Side-chain swaps in an antibody Fv against a Sinorhizobium thioredoxin family protein

The target is a thioredoxin family protein from Sinorhizobium, and the sequence shown may be one domain of it.

Target sequence: MPLMRVGTSNFQKEVLKSAEPVIAIFSTEGCGPCERIETDLERMATELAGKAKVVKIDIVETPELAEQYGVCALPTLAIFKDGDLIDIMVGAQPGLRSWILLFKQRRTQGDHDSKGAPHS

Starting Fv, heavy and light variable domains: VH: QVQLVQSGAEMKKPGSSVKVSCKASGGSISKYVIDWVRQAPGQGLEWMGGILPRLDRTKYAEKFQGRLTITADRATNTAYMELSSLRFEDTAIYYCARLPGADTEDDNTNYWGQGTLVTVSS VL: DIVMTQSPLSLPVTPGEPASISCRSNQSPNEYIEYMFFNWYLQRPGQSPQVLIYFISLRFPGVPDRFSGSGSGTDFTLKISRVEAEDVGVYYCMQMSPDPNTFGPGTKVDIK

The two are predicted to dock like this:
């Protein structure tokens, strides 16, 4: 299954306001390292269904997102949780699968803040 | 439209420090990487470092690590560079700039500040 | 260390004729990373630099179509299909990288 594509029009809904953690890959056509890992990422998206989303952001189609996150080499992968960017990896480095799966162990500021005050 | 406006020229002695400001007008600096580039008299462009204010991340060219500090103040929409332990060879025009990666649509064609001349002499 | 070279370093031109500037990086792509963020800048006499080409081949808004960029891997080229008097100045290539961004040494283009 192809990765869900994300651009300016759906970034807030599909990434920042997602109920699940989101792994975003910044890529473009003609990127050799991007092509090499795309099938693995599609497989991981299927494996993680219901636990995390894996989305693709094409930097030529949506350059403003690439600039907002300082993308300067391809691929660049970012992990979002509860609307926060929690990690970035530049390049399709060895150990990418393990790095992606670490999202389960990360805590966000929202976890701490959400314990502020029960109402009632 | 965003414009980058830098502080004025400075005369400095060797061993001192200089702090150059770069204020964005018409828009927010937190949206972009802001880079610092210098040009010594008669020489080419030399990238010094940059900041991505959104992630509070800086990068420095190796030759400037230890004496260059780049910061950004989002409340005043201003980026700064401070270069310490000045030498005669630090005499240059210092520019702040947006160095576009994949950004295609910005309405500001003037992505570079006007430059700040820093002269180091005894 | 990233090293950029440009050729030629000085380029006398005749208005109306084509011009070509080469740039080479010692930073090669590998099986993990592609470095596609490669720009060209023009600095006219007495002015701040301006961007001409970004992402290898994309013209910045307002740049005339006589300017074109191409290249891949470590070799990149800026072409001017027909030089005009206003094109004089120093042309710099630049590569963005997770390591330092790096400018080339510049190519001075003058009317001969």
């Amino acid at each position: 299954m192809p990765l869900m594509r994300v651009g300016t029009s759906n970034f807030q809904k599909e990434v920042l306001k997602s109920a699940e953690p989101v792994i975003a890959i910044f890529s473009t056509e003609g990127c050799g390292p991007c092509e090499r890992i795309e099938t693995d990422l599609e497989r991981m998206a299927t494996e993680l269904a219901g636990k995390a989303k894996v989305v693709k952001i094409d930097i030529v189609e949506t350059p403003e997102l690439a600039e907002q996150y300082g993308v300067c080499a391809l691929p660049t992968l970012a992990i979002f949780k509860d609307g926060d960017l929690i990690d970035i990896m530049v390049g399709a480095q060895p150990g990418l699968r393990s790095w992606i799966l670490l999202f389960k162990q990360r805590r966000t500021q929202g976890d701490h803040d959400s314990k502020g005050a029960p109402h009632s | 439209q965003v414009q980058l406006v830098q502080s004025g020229a400075e005369m400095k002695k060797p061993g001192s420090s200089v702090k150059v400001s770069c204020k964005a007008s018409g828009g927010s600096i937190s949206k972009y990487v802001i880079d610092w580039v210098r040009q010594a008299p008669g020489q080419g462009l030399e990238w010094m470092g940059g900041i991505l204010p959104r992630l509070d991340r800086t990068k420095y060219a190796e030759k400037f690590q230890g004496r260059l500090t780049i910061t950004a103040d989002r409340a005043t929409n201003t980026a700064y560079m401070e270069l310490s332990s000045l030498r005669f060879e630090d005499t240059a025009i210092y520019y702040c700039a947006r160095l576009p990666g994949a950004d295609t649509e910005d309405d500001n064609t003037n992505y570079w500040g006007q430059g700040t001349l820093v002269t180091v002499s005894s | 260390d990233i090293v950029m070279t440009q050729s030629p370093l000085s380029l006398p031109v005749t208005p109306g004729e084509p011009a070509s500037i080469s740039c080479r990086s010692n930073q090669s792509p590998n099986e993990y990373i592609e470095y596609m963020f490669f720009n060209w800048y023009l600095q006219r006499p007495g002015q701040s630099p301006q961007v001409l080409i970004y992402f290898i081949s994309l013209r910045f808004p307002g740049v005339p179509d006589r300017f074109s960029g191409s290249g891949s891997g470590t070799d990149f080229t800026l072409k001017i299909s027909r030089v005009e008097a206003e094109d004089v100045g120093v042309y710099y290539c630049m590569q963005m990288s997770p390591d330092p961004n790096t400018f080339g040494p510049g190519t001075k283009v003058d009317i001969k």

The site spans the region around C31 and P33, the stretch from I59 to P75, and the strand and loop from L85 to P94. Antibody residues carry H: or L: for the heavy or light chain, and target residues have no prefix. Numbering is sequential along each chain. All structures and binding effects described here are computed, and none has been measured.

At the start, CDR-L1 supplies most of the contacts. L:Y32 and L:E34 form backbone-to-backbone hydrogen bonds with A92 and L74, while L:F37 rests against I59, V71, C72 and L74. Each design is built from, and compared with, the incumbent, meaning the best design so far.

1. Together, H:Y32→F, H:R54→V and L:Y32→T are expected to hurt binding severely. Neither heavy-chain residue has a steady contact in the incumbent, whereas L:Y32 lies against A92 and P94. Threonine offers much less surface than an aromatic ring, which may matter here. However, the variant has no reliable pose, and the three effects cannot be separated.

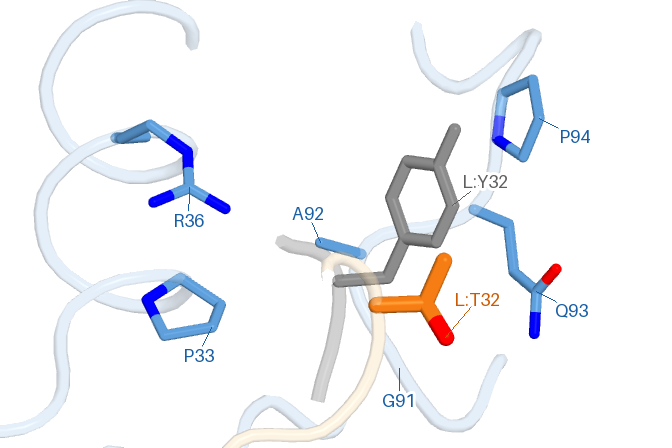
L:Y32→T near A92, Q93 and P94, with the old side chain gray, the new one orange and target residues blue. Each close-up shows one of several predicted models, with close polar atoms joined by dashes; some don't hold up in repeat predictions, and the text doesn't count them.

2. H:A102→S alone is expected to hurt a great deal. The alanine, in CDR-H3, has no consistent contact with the target, and the serine variant cannot be placed with confidence. The contacts do not explain why one added hydroxyl costs so much.

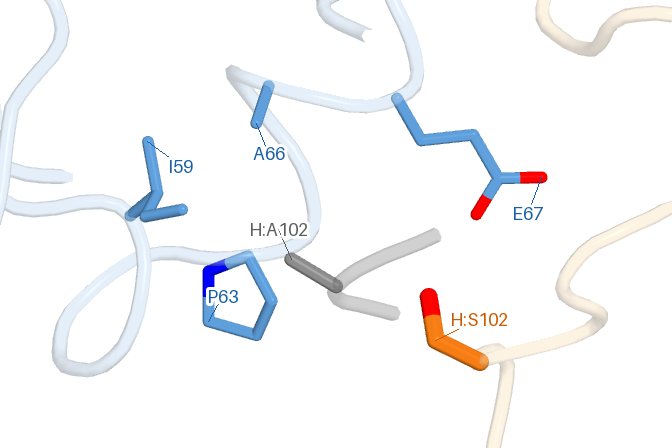
H:A102→S laid onto the incumbent's pose, with P63, A66 and E67.

3. With L:Y32→H as its only swap, this design is expected to hurt binding. Its pose is uncertain. Histidine could in principle keep the backbone hydrogen bond to A92, so the smaller, more polar ring may simply be a poorer cover for A92 and P94. Tyrosine rings commonly stack well against proline.

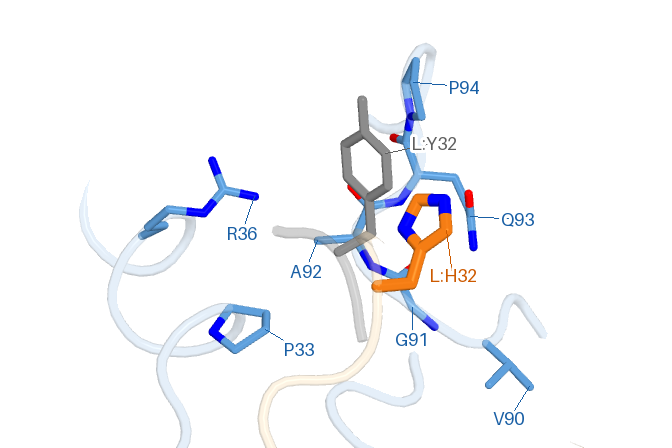
L:Y32→H superimposed on the incumbent's pose, near A92, Q93 and P94.

4. The combination of H:V33→T, H:L55→I and L:P98→I is expected to hurt. In the incumbent, H:V33 grazes G70, H:L55 meets L85, and L:P98 sits against C72, A73 and V90. Both isoleucines keep the nonpolar character but change the shape, and losing proline also frees the CDR-L3 backbone. No dependable pose shows which change matters.

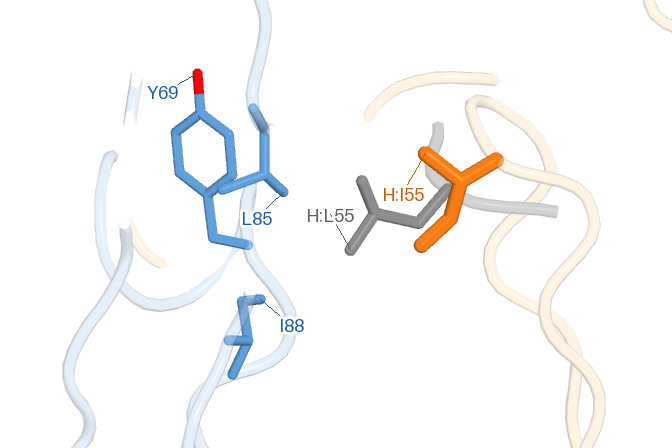
H:L55→I laid onto the incumbent's pose, beside Y69, L85 and I88.

5. The single swap H:K31→M is expected to hurt badly. This CDR-H1 lysine only brushes Q68, and the variant's placement is unresolved. Methionine keeps a long side chain but drops the positive charge, although so light a contact does not account for the size of the loss.

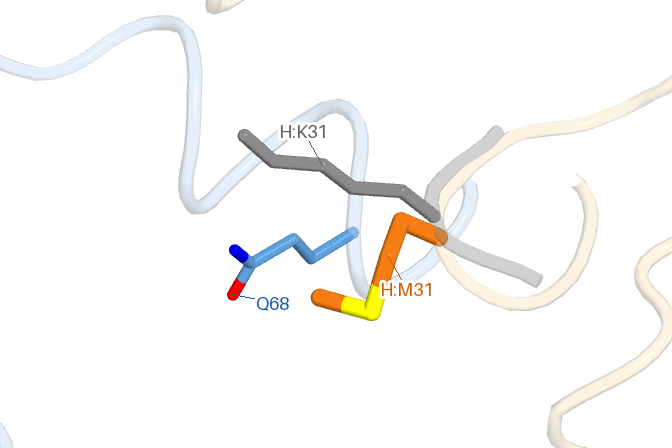
H:K31→M overlaid on the incumbent's pose, next to Q68.

6. A design with H:R54→F, H:E105→Y and L:F37→E is expected to hurt considerably. The two heavy-chain positions lack stable contacts beforehand, while L:F37 covers the nonpolar patch of I59, V71, C72 and L74. Burying a carboxylate there would be costly. That is a plausible cause, but the swap is not isolated and the new pose is unreliable.

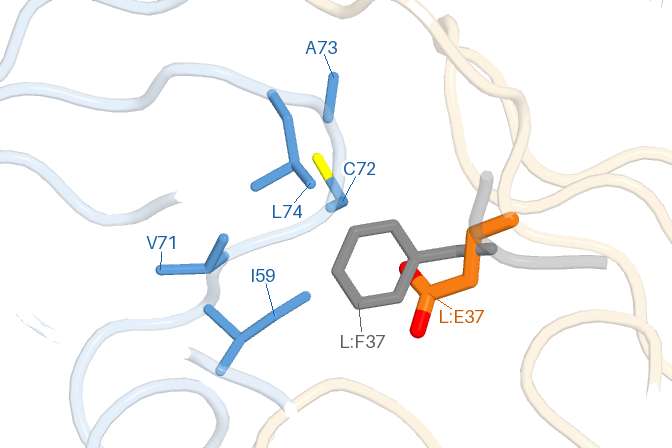
L:F37→E laid onto the incumbent's pose, with I59, V71, C72 and L74.

7. H:Y32→F, L:Y32→W and L:F37→P are jointly expected to hurt by a wide margin. H:Y32 has no steady partner, but the other two swaps alter contacting rings in CDR-L1. Tryptophan is bulkier than the tyrosine at A92 and P94, and proline both removes the phenyl ring and constrains the loop. With no trustworthy pose, these explanations remain inferences.

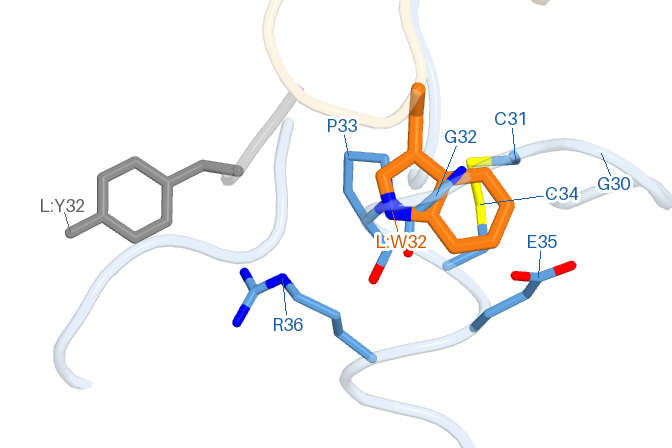
L:Y32→W superimposed on the incumbent's pose, near G32, P33 and R36.

8. Combining H:Y32→L, H:L55→P and L:F55→Y is expected to hurt. The first swap involves no established contact. The second shortens the side chain that reaches L85, and the third adds a hydroxyl to the CDR-L2 ring lying on I59 and V60. Either could suit its nonpolar partners less well, but the complex is too uncertain to tell.

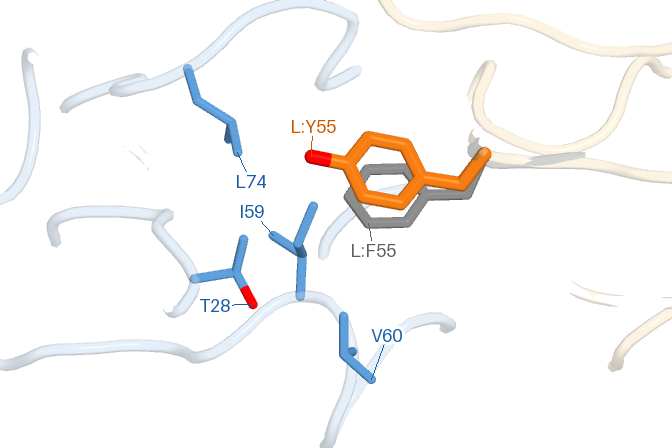
L:F55→Y laid onto the incumbent's pose, beside I59 and V60.

9. The swaps H:R57→S, H:A102→G and L:P98→D are expected to hurt heavily. Beforehand, H:R57 just reaches I88, H:A102 has no regular contact, and L:P98 lies on C72, A73 and V90. Aspartate would bring a charge to that nonpolar surface, and glycine may loosen CDR-H3. The variant lacks a credible pose, so neither idea can be checked. The starting Fv is still the incumbent.

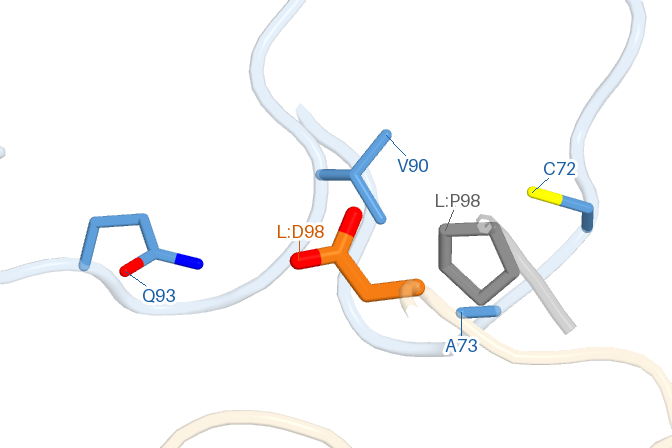
L:P98→D with C72, A73, V90 and Q93.

10. H:P100→Y, L:M36→Y and L:M96→S together are expected to help, and the design becomes the incumbent. H:Y100 lightly touches E67 and C72, where proline had no steady contact. L:Y36 exchanges methionine's packing on T28 for a slight contact with C72 and A73. L:S96 still meets C72 and adds a hydrogen bond to its backbone, a natural role for a small hydroxyl side chain. Elsewhere, H:R54 gains Y69, H:A102 gains a backbone hydrogen bond to E67, and L:Y35 shifts from A73 to C31. Broader heavy-chain involvement may underlie the gain, but no one swap can take the credit.

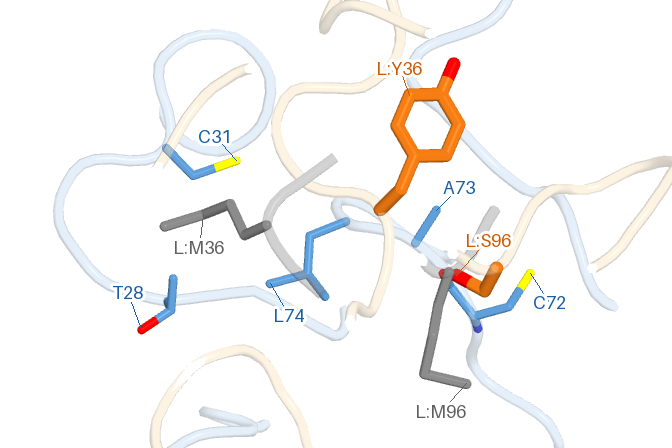
L:M96→S and L:M36→Y with T28, C31, C72, A73 and L74.

11. H:L52→F, H:N108→D and L:F38→L are expected to make no real difference, so the incumbent stays. H:F52 packs against Y69, which leucine only skimmed, and the other two positions lack steady contacts before and after. L:Y36 gains V60 and L74, and L:F55 gains P63. L:Y35, however, loses C31 and both its packing and its backbone hydrogen bond with L74. The gains and losses may cancel.

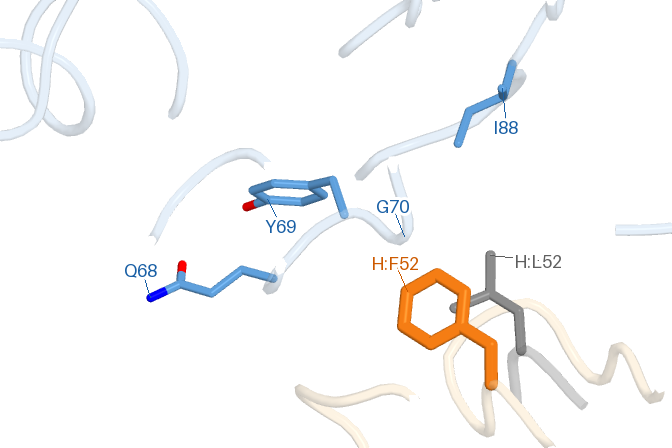
H:L52→F beside Q68, Y69 and G70.

12. On its own, L:P100→Q is expected to help greatly, and it is carried forward. Neither residue at this CDR-L3 position has a steady target contact. L:I33 regains the packing on G91 seen at the start, while L:S96 stops packing against C72. These small changes do not explain the gain. Removing proline may let the loop adopt a more suitable shape.

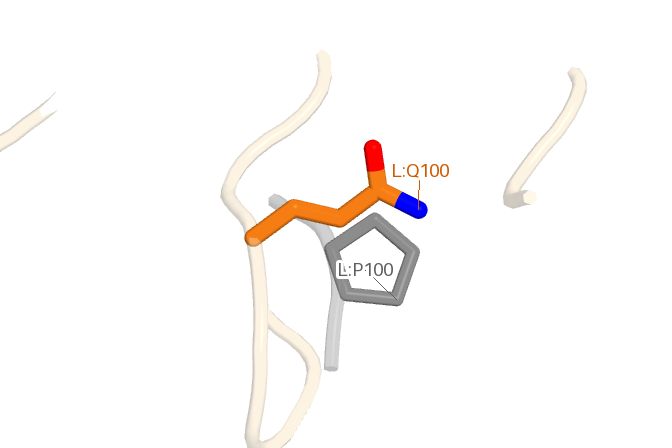
L:P100→Q, with no target residue close enough to be drawn.

13. Taken together, H:L52→N, H:Y100→T and L:I33→N are expected to hurt sharply. In this incumbent, H:L52 packs on Y69, H:Y100 on E67, and L:I33 on A73 and G91. Afterwards, H:N52 only grazes Q68, Y69 and G70, and H:T100 hardly reaches E67. L:N33 trades its packing for a hydrogen bond to the G91 backbone. L:E31 also loses its backbone hydrogen bond to R36, and L:Y35 and L:F37 lose T28 and A66, respectively. One new hydrogen bond apparently cannot offset so much lost packing.

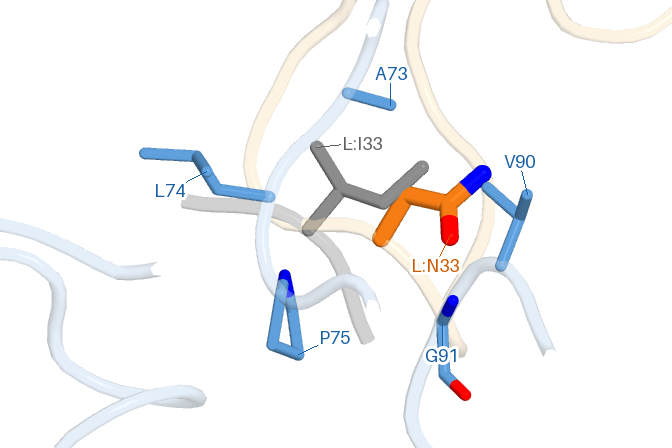
L:I33→N with A73, V90 and G91.

14. The set H:P53→L, H:D103→K and L:L58→K is expected to help and is carried forward. H:D103 sat near the similarly charged E67, whereas lysine removes that repulsion and lightly touches P63. H:L53, like the proline before it, has no steady contact, and L:K58 keeps leucine's packing on V60, presumably through its hydrocarbon stem. H:V33 gains a backbone hydrogen bond to E67, H:R54 packs on Q68, and H:L55 reaches Y69. The hydrogen bonds from H:A102 to E67 and from L:S96 to C72 disappear, as does L:Y54's contact with P63. Charge relief is a reasonable explanation, though it is not tested alone.

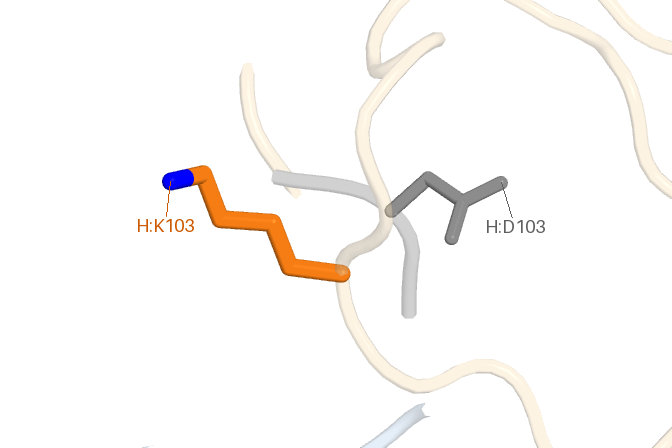
H:D103→K with the earlier binder laid onto the new pose, and no target residue close enough to be drawn.

Design 14 is the best overall, with a confidently modelled interface and far better predicted binding than the start. It carries H:P53→L, H:P100→Y, H:D103→K, L:M36→Y, L:L58→K, L:M96→S and L:P100→Q.

Final Fv: VH: QVQLVQSGAEMKKPGSSVKVSCKASGGSISKYVIDWVRQAPGQGLEWMGGILLRLDRTKYAEKFQGRLTITADRATNTAYMELSSLRFEDTAIYYCARLYGAKTEDDNTNYWGQGTLVTVSS VL: DIVMTQSPLSLPVTPGEPASISCRSNQSPNEYIEYYFFNWYLQRPGQSPQVLIYFISKRFPGVPDRFSGSGSGTDFTLKISRVEAEDVGVYYCMQSSPDQNTFGPGTKVDIK

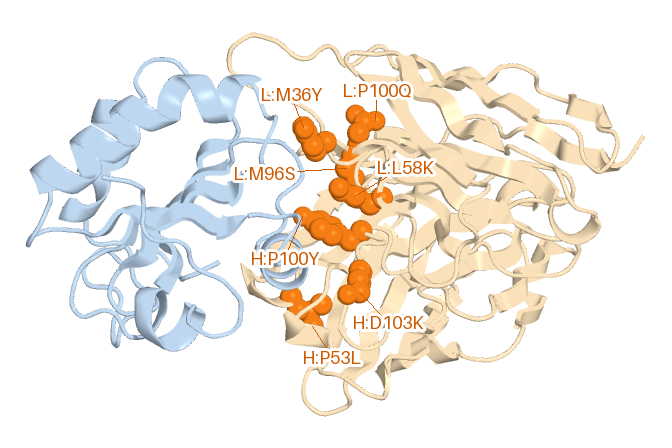
The final complex, with the target pale blue, the binder pale orange and side chains that differ from the start as orange spheres.

The predictions favor a CDR-L1 that pairs its backbone with A92 and L74 and covers the surrounding surface with nonpolar side chains. Tyrosine suits L:32 against P94, isoleucine suits L:33 against A73 and G91, and tyrosine at L:36 lies on T28, C31 and L74. Phenylalanines at L:37 and L:55 cover the patch from I59 and V60 to V71 and L74, with L:P98 on C72.

On the heavy chain, the modelled interface centers on E67, Q68 and Y69. H:R98 forms a salt bridge with E67, H:R54 hydrogen-bonds to Q68, and leucines at H:52 and H:55 pack on Y69. H:Y100 supplies both packing and hydrogen bonds to the backbone of A66 and V71. The predictions also favor glutamine over proline at L:100, and keeping H:K31, H:A102 and L:Y32, where single swaps hurt in the starting design. On the weaker evidence of combined swaps, they disfavor acidic side chains near E67 or on the nonpolar patches, and small polar residues in place of well-packed ones.